Minibinder variants against a Comamonadaceae histidine kinase

The starting design was a 63-residue minibinder that laid its first and third helices against a helical surface of a histidine kinase from Comamonadaceae. All structures and binding outcomes described here were computed rather than measured.

Target sequence: MKAAPGARSWIAAGVRHELLTRALPALRHDMAAPVSVIRMALLMLKRQIGAPVVDAVVCEERVALIDNQVSELVEGIRSLRDWELATTDDGITRSALVAQCVGLMRAAFDMHGVELAVDAALEPQADETRWPQGAALRYLVLGGLGYLHDGASEAGTIRIEADGGNALRLSALPRESAGASPVLDAHRAPRALAIDAIALQSLAEDLGYTVALERDSVRFPLAPG

Starting binder sequence: GNVDRLYRLLDHFIDNPDDPNAFSDEDKRDIISQVEEILADPGLDPITRLLAEIFVEYLRGEL

Computed backbone of the complex, before any changes:
Amino acid sequence: MKAAPGARSWIAAGVRHELLTRALPALRHDMAAPVSVIRMALLMLKRQIGAPVVDAVVCEERVALIDNQVSELVEGIRSLRDWELATTDDGITRSALVAQCVGLMRAAFDMHGVELAVDAALEPQADETRWPQGAALRYLVLGGLGYLHDGASEAGTIRIEADGGNALRLSALPRESAGASPVLDAHRAPRALAIDAIALQSLAEDLGYTVALERDSVRFPLAPG
Amino acid sequence: GNVDRLYRLLDHFIDNPDDPNAFSDEDKRDIISQVEEILADPGLDPITRLLAEIFVEYLRGEL
Repeated sequence: MKAAPGARSWIAAGVRHELLTRALPALRHDMAAPVSVIRMALLMLKRQIGAPVVDAVVCEERVALIDNQVSELVEGIRSLRDWELATTDDGITRSALVAQCVGLMRAAFDMHGVELAVDAALEPQADETRWPQGAALRYLVLGGLGYLHDGASEAGTIRIEADGGNALRLSALPRESAGASPVLDAHRAPRALAIDAIALQSLAEDLGYTVALERDSVRFPLAPG
Repeated sequence: GNVDRLYRLLDHFIDNPDDPNAFSDEDKRDIISQVEEILADPGLDPITRLLAEIFVEYLRGEL
């Protein structure tokens, strides 16, 4: 008799770990930057307090800056829960999902010569639908971006588009100038973990989502199923 | 990149908080020059730009 319960796919867990590792520098920056501003503001405040004449307006400005950056830091810490699959959430709009994921990955993609282009239809709108399972959706968007990045050695742009009211389409577009910025290690079979079609499909299946893959395009609905 | 370069300069400076003379005026001018090169990057994100600006402002007040 087989009594094995449905087990979490280790391949999907490994894909999520790789995607989070790729996002980690941006997540770290989102916390380090407010801390550094607070540290400098405190130094400036200490100098003002030690001056022969204390300028209250300057002190108030430094305190307000510190207060603002503490709030930014709190939000950065709270955003770490966005990657926890077991956390219940109030849902996320499609525009917020895209903005968050692009914000995490733009700098890394820029370093690789890949522009992230977000369609105007994905700008925030009033009364957008809120989609449940925000963490899963974030992993899917990062997974789709990683798939196109790792697989499209000659891409200059990854475009993110609305596909109707309930889906996203990600597309790799070629560079306008042939050979202008080759991806150095893309000409050799990489030995690092690439987000290939099997990885992305495993991720989507584990999360309960359907993904449609082509060599240069990824589409997925925001509803599970 | 320029973000990492800024943080290295900042951490180097801040890690010596107890000695107001740990850095000569020449050292401070050199740091200012390097941070101003970083500020010339039009792609610098807003909070990193703010940090660089207040760092220069602080150092100039120390000269």

On binder helix 3, I47, L51, I54, F55 and Y58 covered a largely nonpolar strip of the target, running from A33 and P34 through V37 and M40 to L43 and M44. From helix 1, Y7, L10 and I14 rested against target S36, M40 and R39, respectively. Around this core, binder D11, E57 and E62 formed salt bridges with target R39, R62 and R47, and the binder's loop residue D45 hydrogen-bonded to target H29. Each design below made one substitution in the parent, meaning the best design up to that point.

Per the model, binding after L50W in helix 3 moved sharply downward from that of the starting design. The leucine had only grazed target V37 and L65, and with tryptophan the binder could not be placed reliably. The large indole may have lacked room, though there were no dependable contacts to confirm this.

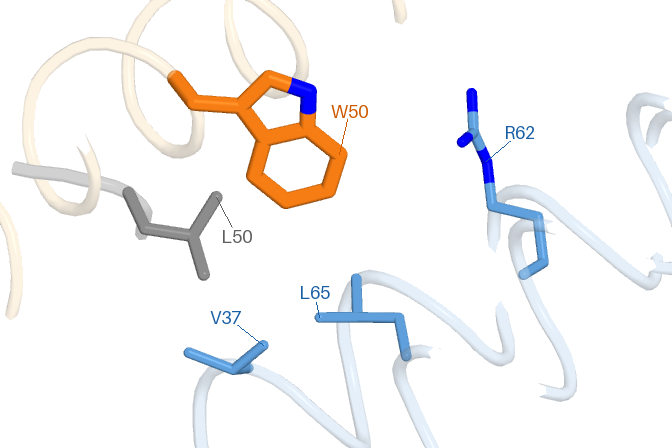
L50W beside target V37, R62 and L65, with the old side chain in gray, the new one in orange and target residues in blue. These views use one predicted model apiece and draw its polar contacts as dashes; the text follows the consensus of the predictions, so the two can differ.

Predicted binding after T48D in helix 3 was stronger. Threonine had scarcely reached target H29, whereas aspartate lay against it and formed a hydrogen bond. Binder D45 gave up its own bond to H29, while binder Y7 gained packing against H29 and A33. A carboxylate is a good partner for a histidine NH, and position 48 may have presented it better than the loop did. This design became the parent.

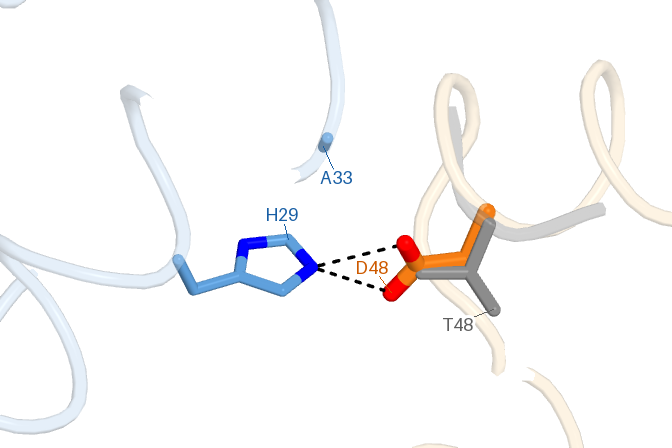
T48D beside target H29 and A33.

With I47L in helix 3, the binder appeared in the prediction to hold the target less tightly. Both isomers touched target A33, P34 and V37, so the contacts did not explain the difference. Isoleucine's branch near the backbone may have fitted this patch more closely, and I47 was kept.

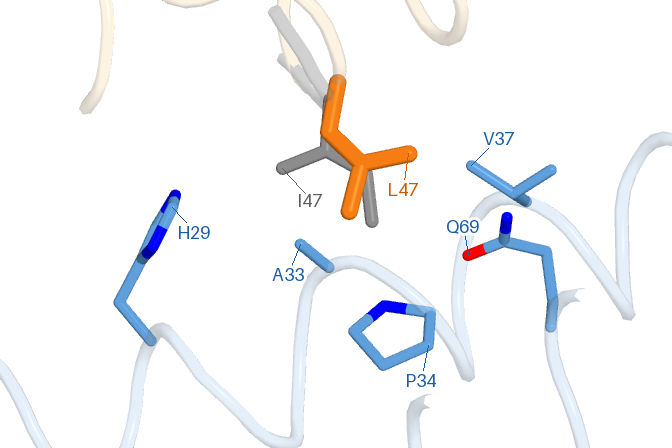
I47L with target H29, A33, P34, V37 and Q69.

For Y58Q in helix 3, the prediction in short was worse binding. Tyrosine had lain across target M40, L43, M44 and R47, with a backbone hydrogen bond to R47. Glutamine stayed against the nonpolar residues but lost both interactions with the arginine, and packing shifted elsewhere in the interface. A smaller, polar side chain was probably a poorer cover for this surface than an aromatic ring.

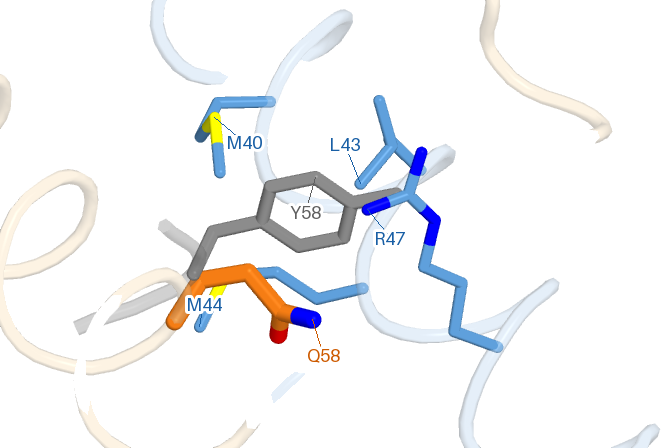
Y58Q against target M40, L43, M44 and R47.

With E57P in place, the target was predicted to be engaged far worse than by the parent. The glutamate had leaned on target M44 and formed a salt bridge with R62, while the proline variant gave no trustworthy bound arrangement. Proline removes the charge and lacks the backbone NH that a helix uses for hydrogen bonding, so it may also have distorted helix 3.

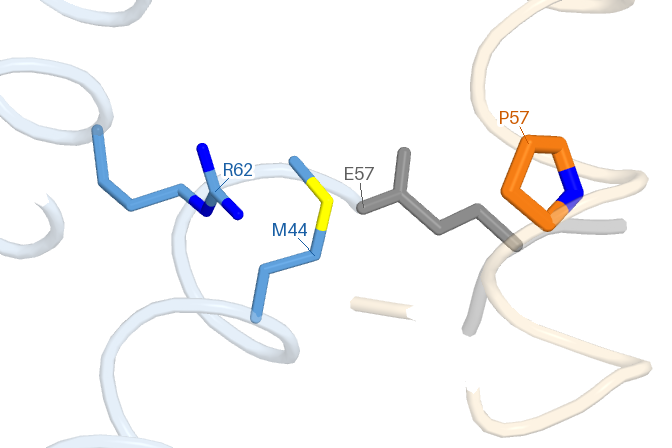
E57P near target M44 and R62.

Modelled binding after F55W in helix 3 fell far below that of the parent. Phenylalanine had sat against target M40, in the middle of the nonpolar strip, but the way the tryptophan variant docked remained uncertain. One plausible reading was that this central position could not hold a larger ring.

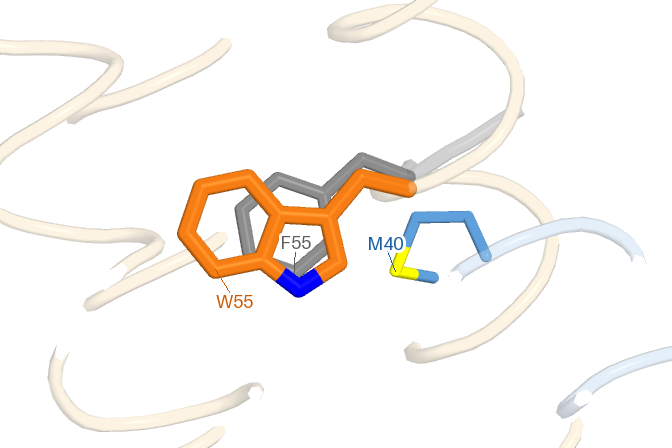
F55W beside target M40.

Binding after Y58W was computed to be weaker. Tryptophan preserved the tyrosine's contacts with target M40, L43, M44 and R47, including the backbone hydrogen bond, so no missing interaction accounted for the result. Taken with Y58Q, it suggested that the size and shape of tyrosine suited this site better than either a flexible amide or a bulkier aromatic.

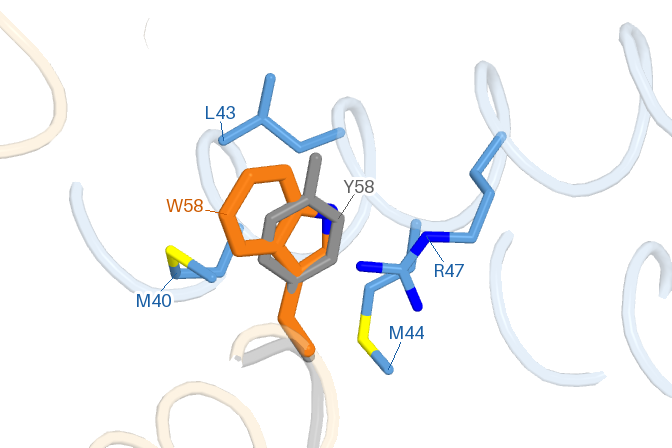
Y58W against target M40, L43, M44 and R47.

With F55Y, the modelled binder appeared to grip the target much less tightly. Tyrosine met target M40 just as phenylalanine had, leaving the large drop unexplained by contacts alone. Burying a hydroxyl without a hydrogen-bond partner is costly, and both replacements at this position added bulk and a polar group. The site therefore seemed to prefer a compact, wholly nonpolar ring.

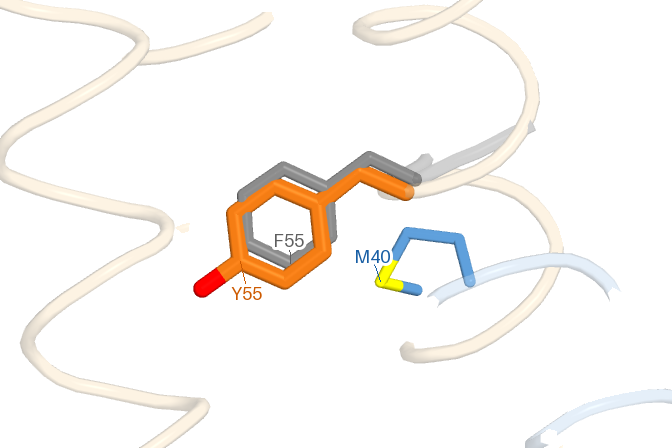
F55Y beside target M40.

The short version for L51M in helix 3 was much worse predicted binding. Methionine retained the leucine's contacts with target S36 and V37 and also reached M40. However, binder I47 came away from target P34, and binder D48 lost its packing against H29. The longer side chain may have unsettled that end of the helix, costing more than the added contact was worth.

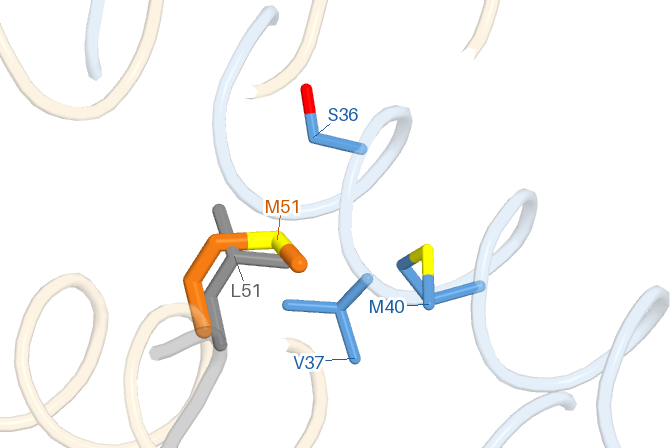
L51M with target S36, V37 and M40.

With D48Q in place, computed engagement of the target was worse than the parent's. Glutamine still hydrogen-bonded to target H29 but no longer nestled against it. Since aspartate outranked both threonine and glutamine, its negative charge on a short side chain probably mattered beyond the hydrogen bond itself. The T48D design remained the parent.

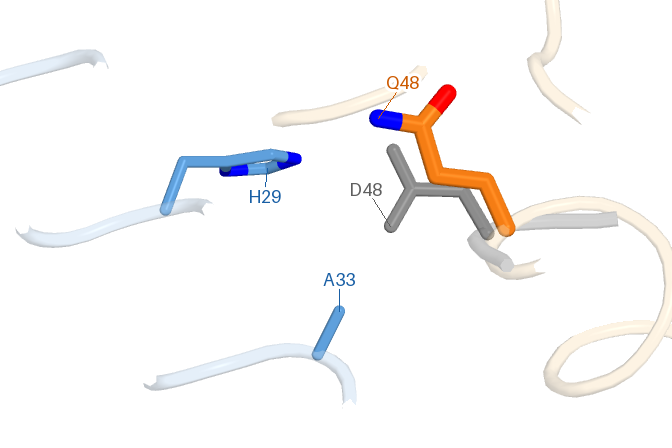
D48Q beside target H29 and A33.

Per the model, binding after Y7Q in helix 1 moved neither up nor down to any clear degree. The tyrosine's packing against target H29, A33 and S36 gave way to a hydrogen bond from glutamine to S36, and binder I54 picked up contact with target M44. The gains and losses apparently balanced, and the parent kept Y7.

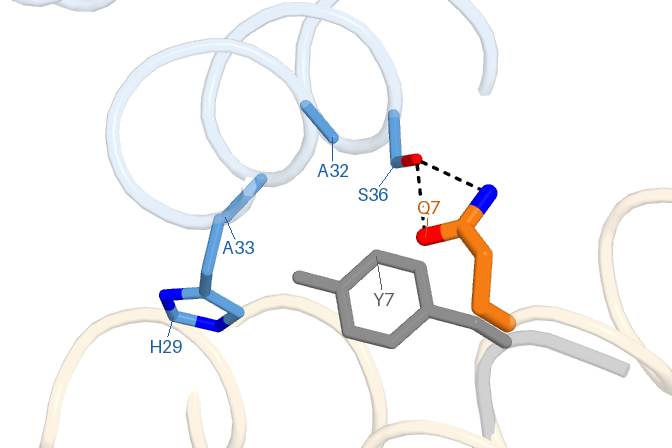
Y7Q with target H29, A32, A33 and S36.

Expected binding after I14F in helix 1 was about the same. In the parent, isoleucine touched target R39 and M40, and phenylalanine extended that reach to L43. Binder Y7 and F13 gained contact with target A32 and L43, respectively, while binder L10 lost target S36. The position seemed to accept a larger hydrophobic group without profiting from it, and the substitution was not carried forward.

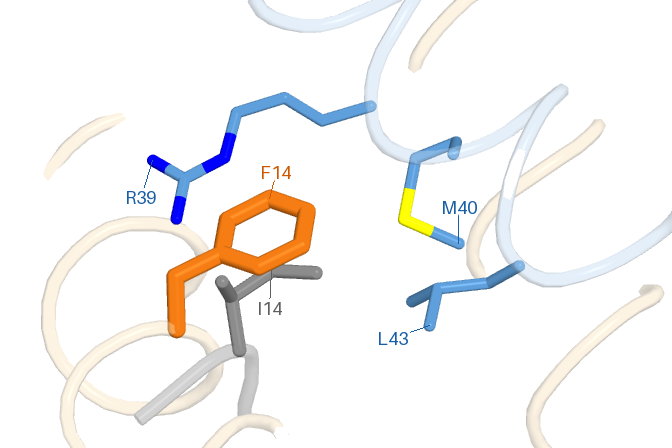
I14F against target R39, M40 and L43.

With F13E in helix 1, the binder was predicted to bind less tightly. Phenylalanine had only brushed target L43, and glutamate made no consistent contact with the target. So small a change in contacts explained little. The ring may have supported the binder's own fold, or a charge may have been unwelcome beside the nonpolar strip.

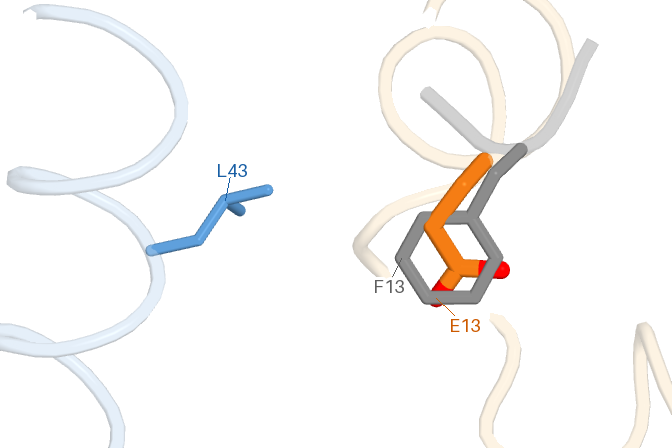
F13E near target L43.

For I54M in helix 3, the prediction came down to likely better binding. Isoleucine had contacted target V37 and M40; methionine kept these and extended to A41, M44 and L65, while binder L51 gained contact with M40. Its flexible, unbranched chain probably filled nonpolar space that isoleucine could not reach, and unlike methionine at position 51 it cost no neighboring contacts. This design, carrying T48D and I54M, became the parent.

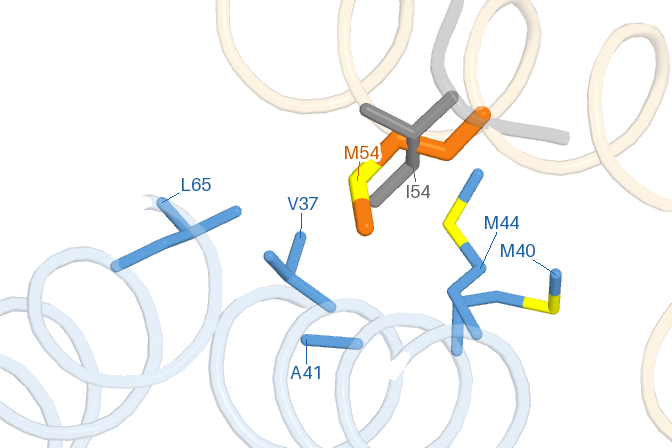
I54M among target V37, M40, A41, M44 and L65.

With P17V in place in the loop after helix 1, the target was engaged better in the model than it was by the parent. Proline had made no lasting contact with the target, whereas valine settled against L43. This likely extended the hydrophobic cover at the edge of the interface, although freeing the backbone from the proline ring could also have helped. The substitution was kept.

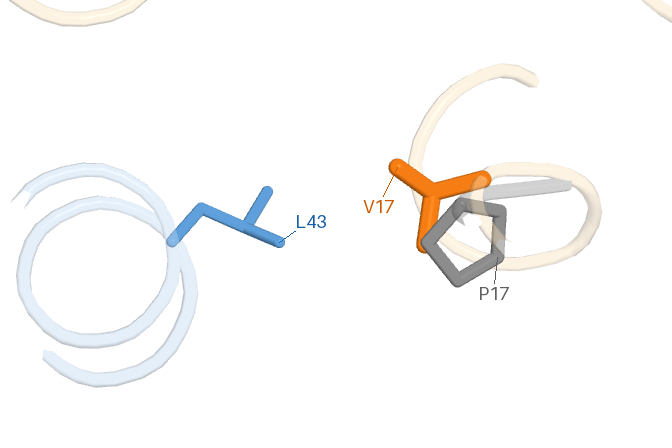
P17V beside target L43.

The best design overall combined T48D, I54M and P17V. Its predicted binding was far better than that of the starting design, and its interface was modelled with confidence.

Final binder sequence: GNVDRLYRLLDHFIDNVDDPNAFSDEDKRDIISQVEEILADPGLDPIDRLLAEMFVEYLRGEL

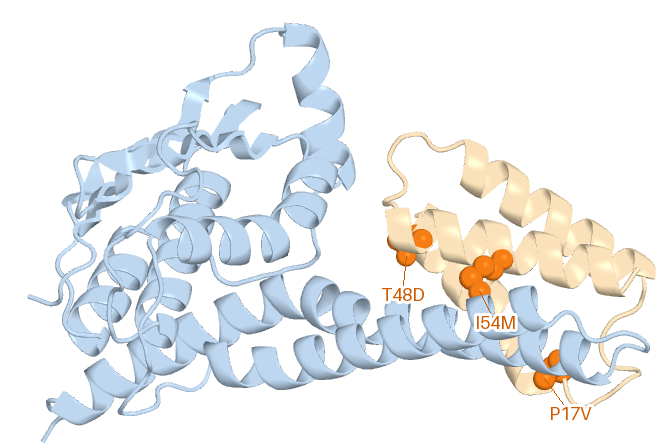
The whole final complex, with the target in pale blue, the binder in pale orange and the side chains introduced by T48D, I54M and P17V as orange spheres.

For this target, the predictions favored a closely fitted nonpolar face on binder helix 3: isoleucine at 47, leucine at 51, a long, flexible methionine at 54, phenylalanine at 55 and tyrosine at 58, together covering the target from A33 to M44. At the margins they favored a short acidic side chain at 48 for target H29, a small hydrophobic one at 17 for target L43, and phenylalanine over glutamate at 13. The best design also matched the target's arginines with acids, pairing binder D11 and D15 with R39, E57 with R62, and E62 with R47, though no substitution isolated the value of those salt bridges. Binder positions 7 and 14 tolerated the alternatives tried.

The predictions argued most strongly against tryptophan at 50, methionine at 51, a larger or more polar ring at 55, and proline within the helix at 57, and less strongly against the replacements tried for I47, D48, Y58 and F13. Added bulk or reach was no guarantee of better predicted binding, and it seemed to help only where the new side chain fitted without disturbing the packing already there.